# Designing a minibinder against a TonB C-terminal domain protein

Target, a TonB C-terminal domain-containing protein from unclassified Deltaproteobacteria: MNRKPMTAALFALLTVSLLGTAAQADDLAQAIRSSVRSHQPAIAACYKAALAEQPTLEGKLVVRFVLGAGGETTDVQLENSTLGSVALEACVANLVEDWTFEDAGAPNGTVVSYPFVFKVDMELAQE

Starting minibinder, 65 residues: MLTPEERFDKIDDLAYDMDGFLAMDPDGRLSVMYKISDDSSKSKTIETAEEFDEFVAYLEARAKQ

Computed backbone of the complex, before any changes:
């Protein structure tokens, strides 16, 4: 064998690299959820405004979108809804159009389908 | 032989009742998060046809329970 540099470099670099990059695509779902949850106050504001018009409004809205290289949202589509509130649907879609998932590390062209669940439930079961 | 988009849509439909969300990268790798109870969720990464078939079978069995 020629030199010792490979053993010293492998030792130091491997220990640091394993700690910093163990999170693979398995963490993509977690990162997306965390990013959406960071916008919960804005989503709640959409719901509060819609509840003023329809006090018993509840249901699910599935939004599909594509993530760009910088995490920007594109191609936002309302895929499925049981809400019956155009105002709530539009409010949520407009929010999602402005979001950036920069910290998610998603590959350019990643397609996401995400359900927003709205329940009028005394704040005990926010799902 | 399902396309990547057809696999995405299959899982998306099956996970609907579990409030599941999913993401698909350009290579067709699926990352899924789905509820297992009111207070807990799991994530799953699907990279192979075998993993896809197994997860579909799991979701279908769970939907019958």
């Amino acid at each position: 064998m020629n030199r010792k540099p490979m053993t010293a470099a492998l030792f130091a670099l491997l220990t640091v690299s394993l700690l910093g990059t163990a999170a693979q695509a398995d963490d993509l779902a977690q990162a997306i959820r965390s990013s959406v949850r960071s916008h919960q106050p804005a989503i709640a504001a959409c719901y509060k405004a819609a509840l003023a018009e329809q006090p018993t409004l509840e249901g699910k809205l599935v939004v599909r979108f594509v993530l760009g290289a910088g995490g920007e949202t594109t191609d936002v589509q309302l895929e499925n809804s049981t809400l019956g509130s155009v105002a709530l649907e539009a409010c949520v879609a407009n929010l999602v159009e402005d979001w950036t998932f920069e910290d998610a590390g998603a590959p350019n062209g990643t397609v996401v389908s995400y359900p927003f669940v709205f329940k009028v439930d005394m704040e005990l079961a926010q799902e | 032989m399902l396309t990547p988009e057809e696999r995405f849509d299959k899982i998306d439909d099956l996970a609907y009742d579990m409030d599941g969300f999913l993401a698909m990268d350009p290579d067709g790798r699926l990352s899924v998060m789905y509820k297992i109870s009111d207070d807990s969720s799991k994530s799953k990464t699907i990279e192979t046809a075998e993993e896809f078939d197994e997860f579909v079978a799991y979701l279908e069995a769970r939907a019958k329970q």

The site centers on a target strand, V111 to P115, which pairs with the binder's first strand. On one side, target K60, V62, R64 and E79 face the binder's first helix. On the other, a target helix carrying L28 to R33 meets the binder's sheet. All structures and binding effects described here are computed, not measured.

Each mutant is compared with the parent, meaning the best design so far. Changed positions always belong to the binder.

## 1. F to H at position 8, L to E at 22, K to L at 35

F8, in the first helix, rests against target R64, V111 and S113. L22 pairs its backbone with target S113, and K35 has no steady partner. Predicted affinity falls sharply, and no reliable binding mode emerges. Added polarity around the paired strands may be responsible, but the changes cannot be separated.

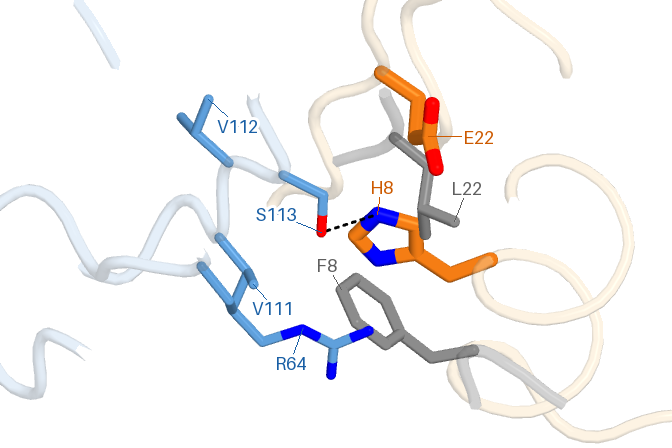
F to H at 8 and L to E at 22 near target R64 and S113, with old side chains gray, new ones orange and target residues blue. Throughout, dashed lines are the polar contacts of just the one model drawn; the text counts only contacts that most of the models share.

## 2. A to N at position 23

A23, on the first strand, grazes target L28, I32 and T110 to V112. This single change is strongly disfavored by the calculation, which can no longer place the binder confidently. A polar amide probably suits these largely nonpolar surroundings poorly.

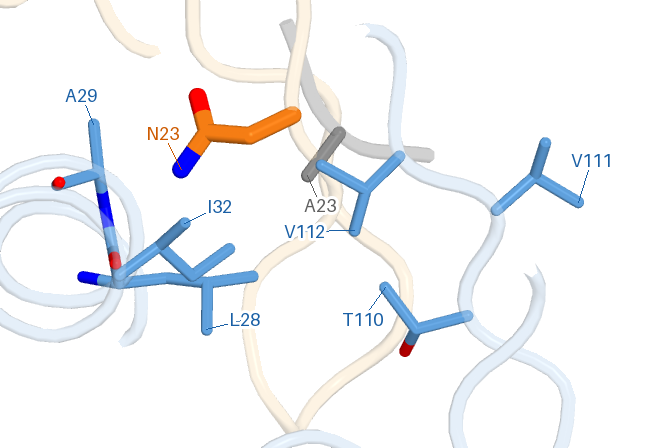
A to N at 23, overlaid on the parent's pose, near target L28, I32 and V112.

## 3. D to E at position 25

D25, further along that strand, touches target P107. The predicted effect is positive, and this mutant becomes the parent. E25 keeps P107 and also reaches target L28, presumably thanks to its extra methylene.

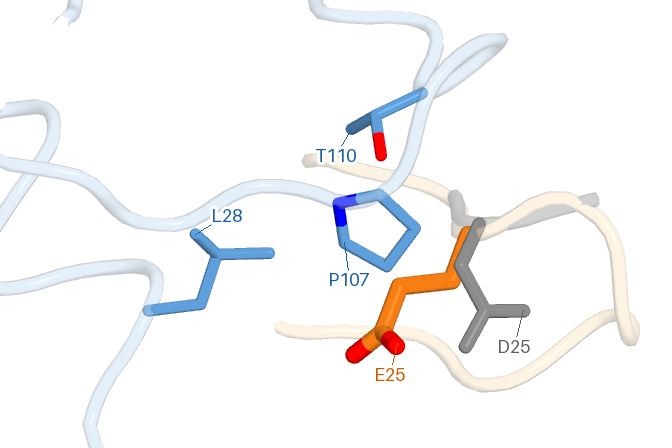
D to E at 25, with target L28, P107 and T110.

## 4. R to E at position 29

Binder R29, on the second strand, makes no lasting target contact. Predicted affinity falls. E29 finds no partner either, while binder D12 loses its salt bridge to target R64 and binder D19 loses touch with target V117. The local contacts do not explain these distant losses.

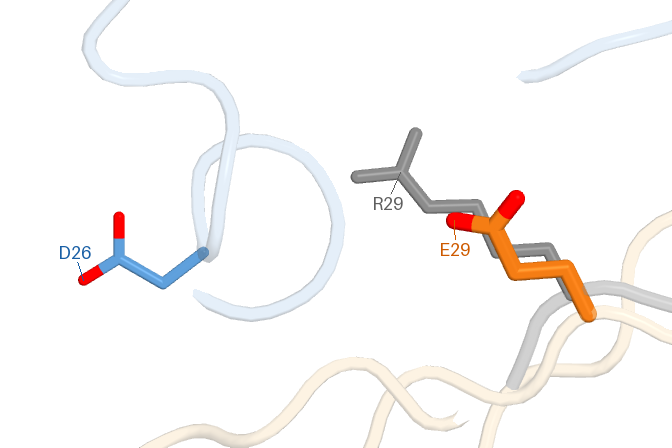
R to E at 29, with target D26.

## 5. D to I at position 19, R to K at 29, M to W at 33, S to W at 43

Loop residue D19 forms a salt bridge with target K60 and touches V117. M33, on the second strand, lies against target A29, Q30 and R33. S43, on the third, hydrogen-bonds to target D27, and R29 is free.

The predicted effect is strongly negative. K29 and W43 gain contacts around target A25, but the salt bridge and hydrogen bond disappear, W33 retains only target R33, and binder E25 leaves target P107. The added packing apparently cannot repay those losses.

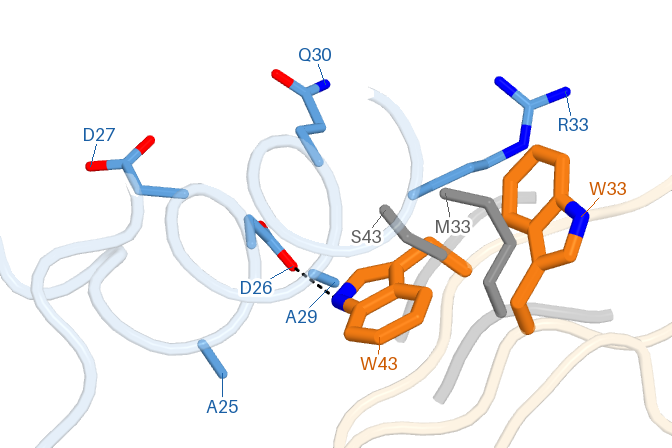
S to W at 43 and M to W at 33, with target A25, D27, A29 and R33.

## 6. D to S at position 17, F to M at 21, M to Q at 33

D17 brushes target K60, F21 sits among target A29, I32, R33 and Y114, and M33 covers the target helix. The calculation strongly disfavors the mutant and yields no dependable complex. Altering both hydrophobic contacts with that helix is a plausible cause.

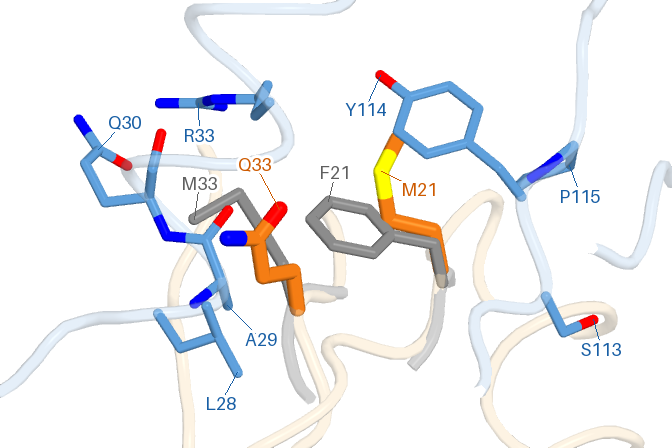
F to M at 21 and M to Q at 33, overlaid on the parent's pose, near target A29, R33 and Y114.

## 7. F to Y at positions 8 and 21, A to D at 23, M to T at 33

F8 touches target R64, V111 and S113, while F21, A23 and M33 face the target helix. Predicted affinity drops steeply, leaving the binder's placement uncertain. Every change adds polarity, and D23 may repeat the problem of N23 with a full charge.

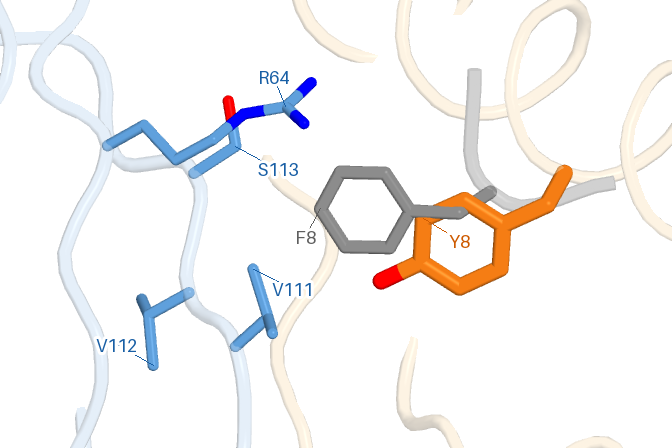
F to Y at 8, overlaid on the parent's pose, near target R64, V111 and S113.

## 8. M to Q at position 33

M33 spans target A29, Q30 and R33. Changing it alone has a large negative predicted effect, with no trustworthy pose. Glutamine is about as long as methionine, so nonpolar character seems to matter here. This change could suffice to explain mutant 6.

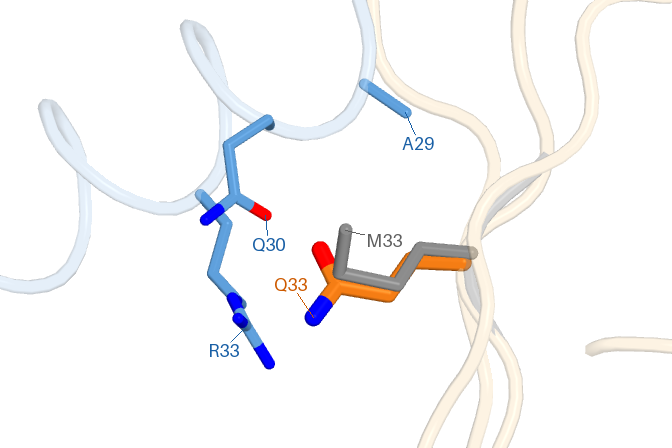
M to Q at 33, overlaid on the parent's pose, with target A29, Q30 and R33.

## 9. D to E at position 9, D to N at 12, L to V at 22, M to R at 24

Helix residues D9 and D12 both form salt bridges with target R64. D12 also hydrogen-bonds to target S113 but sits near the like-charged E79. L22 and M24 pair their backbones with target S113 and V111.

Predicted affinity rises, and all four changes carry forward. E9 keeps its bridge, though close to target E79, and N12 hydrogen-bonds to both E79 and S113. Strand pairing persists, binder S31 gains target L28, and F8 loses S113. Relief of repulsion at position 12 is a reasonable explanation, although it is not isolated.

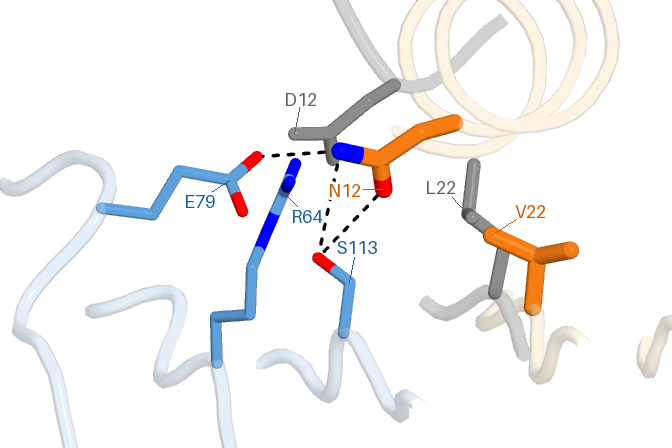
D to N at 12 and L to V at 22, with target R64, E79 and S113.

## 10. M to L at position 33

M33 still lies across target A29, Q30 and R33. Leucine is disfavored by the calculation. It touches the same residues, so the contacts offer no explanation, though flexible, unbranched methionine may simply fit better.

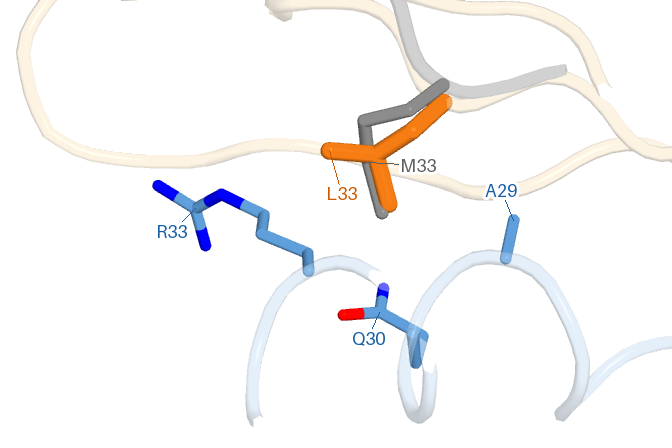
M to L at 33, with target A29, Q30 and R33.

## 11. F to L at position 8, M to Q at 33, D to S at 39, K to I at 42

F8 contacts target R64 and V111, and M33 the target helix, while D39 and K42 have no steady partners. The predicted effect is strongly negative. Q33 hydrogen-bonds to target Q30 and R33, but the binder shifts, L8 keeps only V111, and the E9 salt bridge breaks. As mutant 8 suggests, an amide seems a poor substitute for methionine.

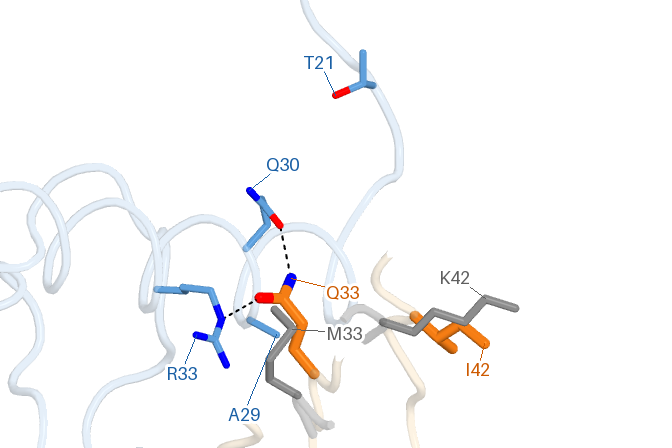
M to Q at 33 and K to I at 42, with target T21, Q30 and R33.

## 12. A to L at position 23, M to W at 33, D to E at 38

A23 lightly touches the target's helix and strand, M33 covers the helix, and loop residue D38 is free. Predicted affinity falls. L23 reaches target L28, A29, T110 and V112, but W33 again holds only R33. The tryptophan may be the liability, leaving leucine's own effect unknown.

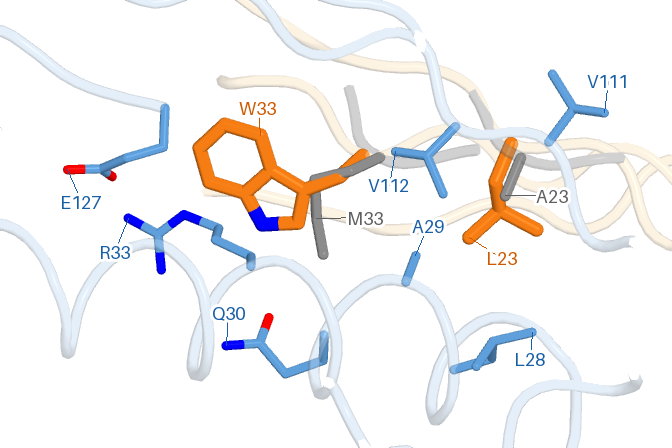
A to L at 23 and M to W at 33, with target L28, A29, R33 and V112.

## 13. Y to H at position 16, A to N at 23, P to F at 26, D to A at 38

Y16 leans on target K60 and V62, with a backbone hydrogen bond to K60. P26 meets target P107 and G109, A23 makes only light contact, and D38 none that lasts. The calculation heavily disfavors this set and finds no convincing pose. N23 is already damaging alone, so little can be inferred about the others.

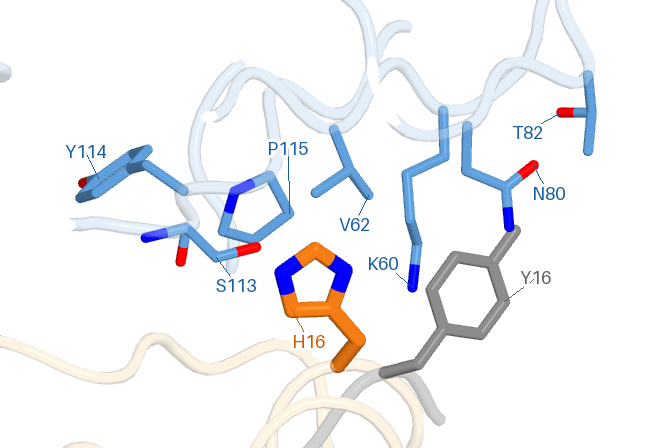
Y to H at 16, overlaid on the parent's pose, near target K60, V62 and N80.

## 14. D to Y at position 19, M to T at 33, T to F at 45

D19 engages target K60 and V117, M33 spans the target helix, and third-strand T45 is unengaged. Predicted affinity falls a long way. Y19 trades the salt bridge for a hydrogen bond to target K119, and F45 reaches target A25 and L28, but T33 touches only A29. Losing K60 and part of the helix likely outweighs the gains.

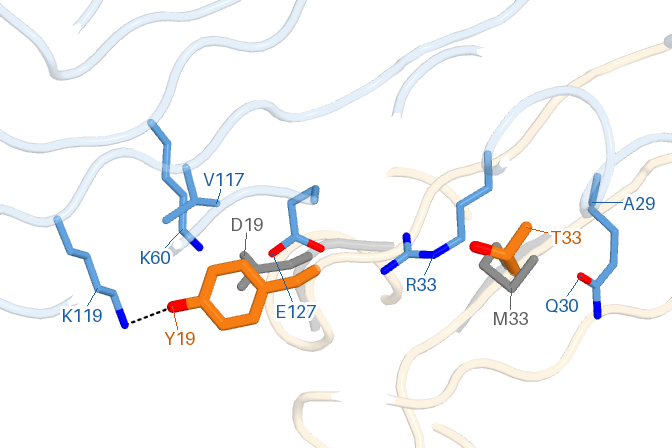
D to Y at 19 and M to T at 33, with target A29, K60, V117 and K119.

## 15. F to A at position 8, R to Y at 24, E to D at 25, P to N at 26

F8 covers target R64 and V111, R24 pairs with V111, E25 touches target L28 and P107, and P26 meets P107 and G109. The predicted effect is large and negative. Y24 and N26 hydrogen-bond to target R64 and N108, respectively, yet A8 loses contact, D25 misses L28, and binder E9 and N12 lose their polar links. The first helix appears to have loosened.

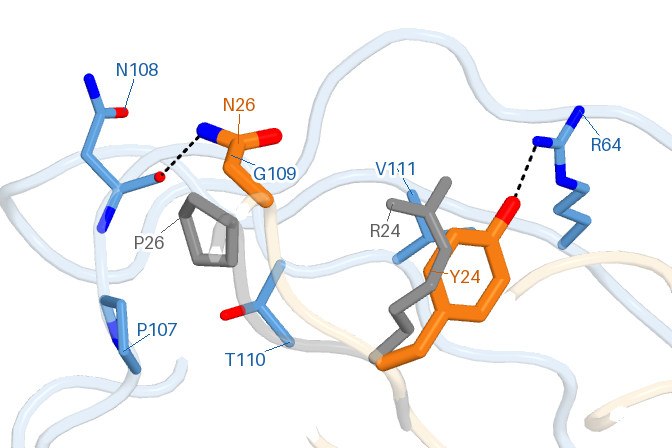
R to Y at 24 and P to N at 26, with target R64, N108 and V111.

## 16. N to D at position 12, D to N at 19, M to L at 33

N12 hydrogen-bonds to target E79 and S113, D19 bridges to target K60, and M33 sits on the target helix. The combination is disfavored by the calculation. D12 regains the R64 bridge but gives up the E79 bond, N19 hydrogen-bonds to K60, and L33 keeps methionine's partners. Leucine, unfavorable alone, could account for the decline.

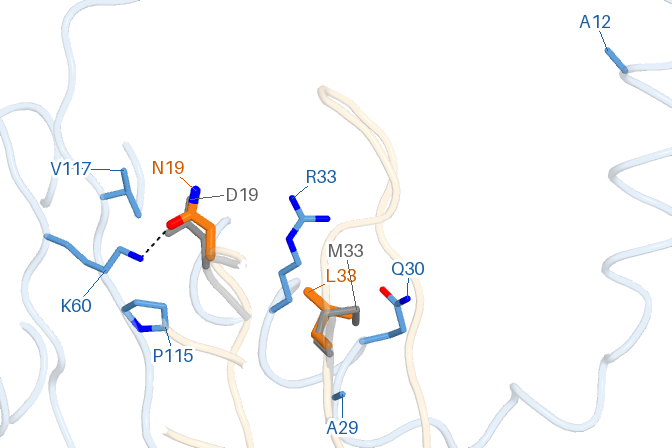
M to L at 33 and D to N at 19, with target A29, R33 and K60.

## 17. D to N at position 19, F to I at 21, S to T at 43

D19 contacts target K60 and V117, F21 nestles among target A29, I32, R33 and Y114, and S43 now skims target A29 and Q30. Predicted affinity rises, making this the parent.

N19 hydrogen-bonds to K60, I21 exchanges target I32 for P115, and T43 rests on target D27. Binder A23 settles against target L28, F8 regains S113, and S31 bonds to the backbone of target A29, though N12 loses E79. Isoleucine and threonine both suit strands and may seat the sheet better, but no change can be credited individually.

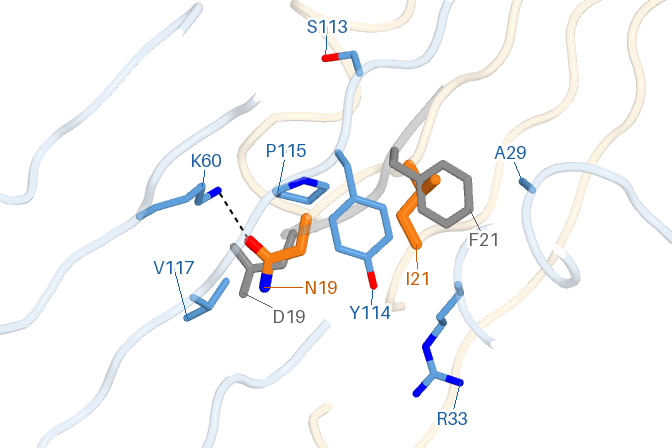
F to I at 21 and D to N at 19, with target R33, K60, Y114 and P115.

## 18. F to Q at position 8, Y to Q at 16, A to K at 23, E to Y at 25

F8 lies on target R64, V111 and S113, and Y16 on K60 and V62. A23 and E25 share target L28, with E25 also touching P107. Predicted affinity falls sharply. Both glutamines make new hydrogen bonds, and K23 and Y25 keep the old partners, but the packing at position 8 and against V62 is gone. Losing the helix's aromatic rings, or putting a charge beside L28, may be the cost.

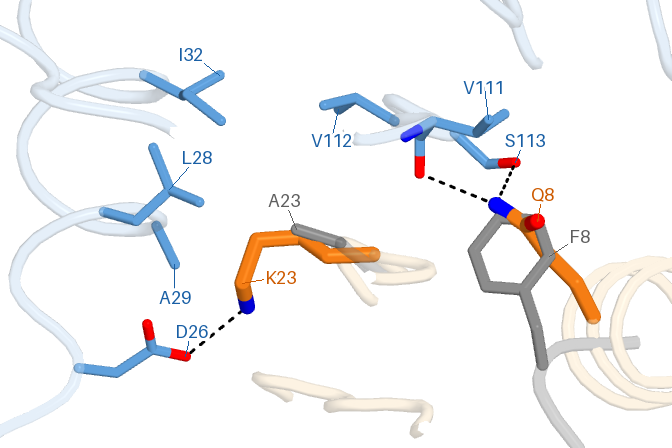
A to K at 23 and F to Q at 8, with target L28, V111 and S113.

## The resulting design and what the target wants

Mutant 17 is the best overall, with a confidently modelled interface and predicted affinity far above the start. It combines the changes from mutants 3, 9 and 17.

Final sequence: MLTPEERFEKINDLAYDMNGIVAREPDGRLSVMYKISDDSSKTKTIETAEEFDEFVAYLEARAKQ

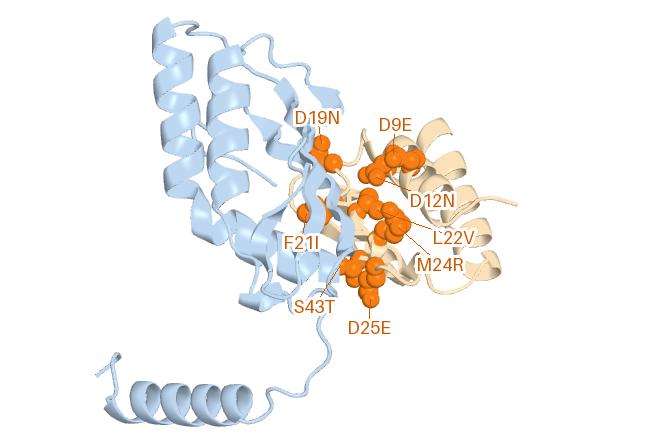
The final complex, with the target pale blue, the binder pale orange and side chains that differ from the start as orange spheres.

The predictions favor a binder strand whose backbone pairs with target S113 and V111 through positions 22 and 24, where more than one side chain is tolerated. Toward the target helix they favor nonpolar residues: isoleucine at 21, alanine at 23 and especially methionine at 33, which even leucine fails to match. Glutamate is preferred over aspartate at 25, reaching both target L28 and P107, while P26 meets the target loop.

On the binder's helix, the favored designs keep aromatic F8 and Y16 over target V111 and V62. Around them, E9 pairs with target R64, N12 bonds to S113, and loop residue N19 bonds to K60. These choices, like I21, are supported only by grouped changes.

The clearest things to avoid are polar amides at 23 and 33. Mutants that gain hydrogen bonds or bulky peripheral contacts while giving up central packing are also consistently disfavored by the calculation.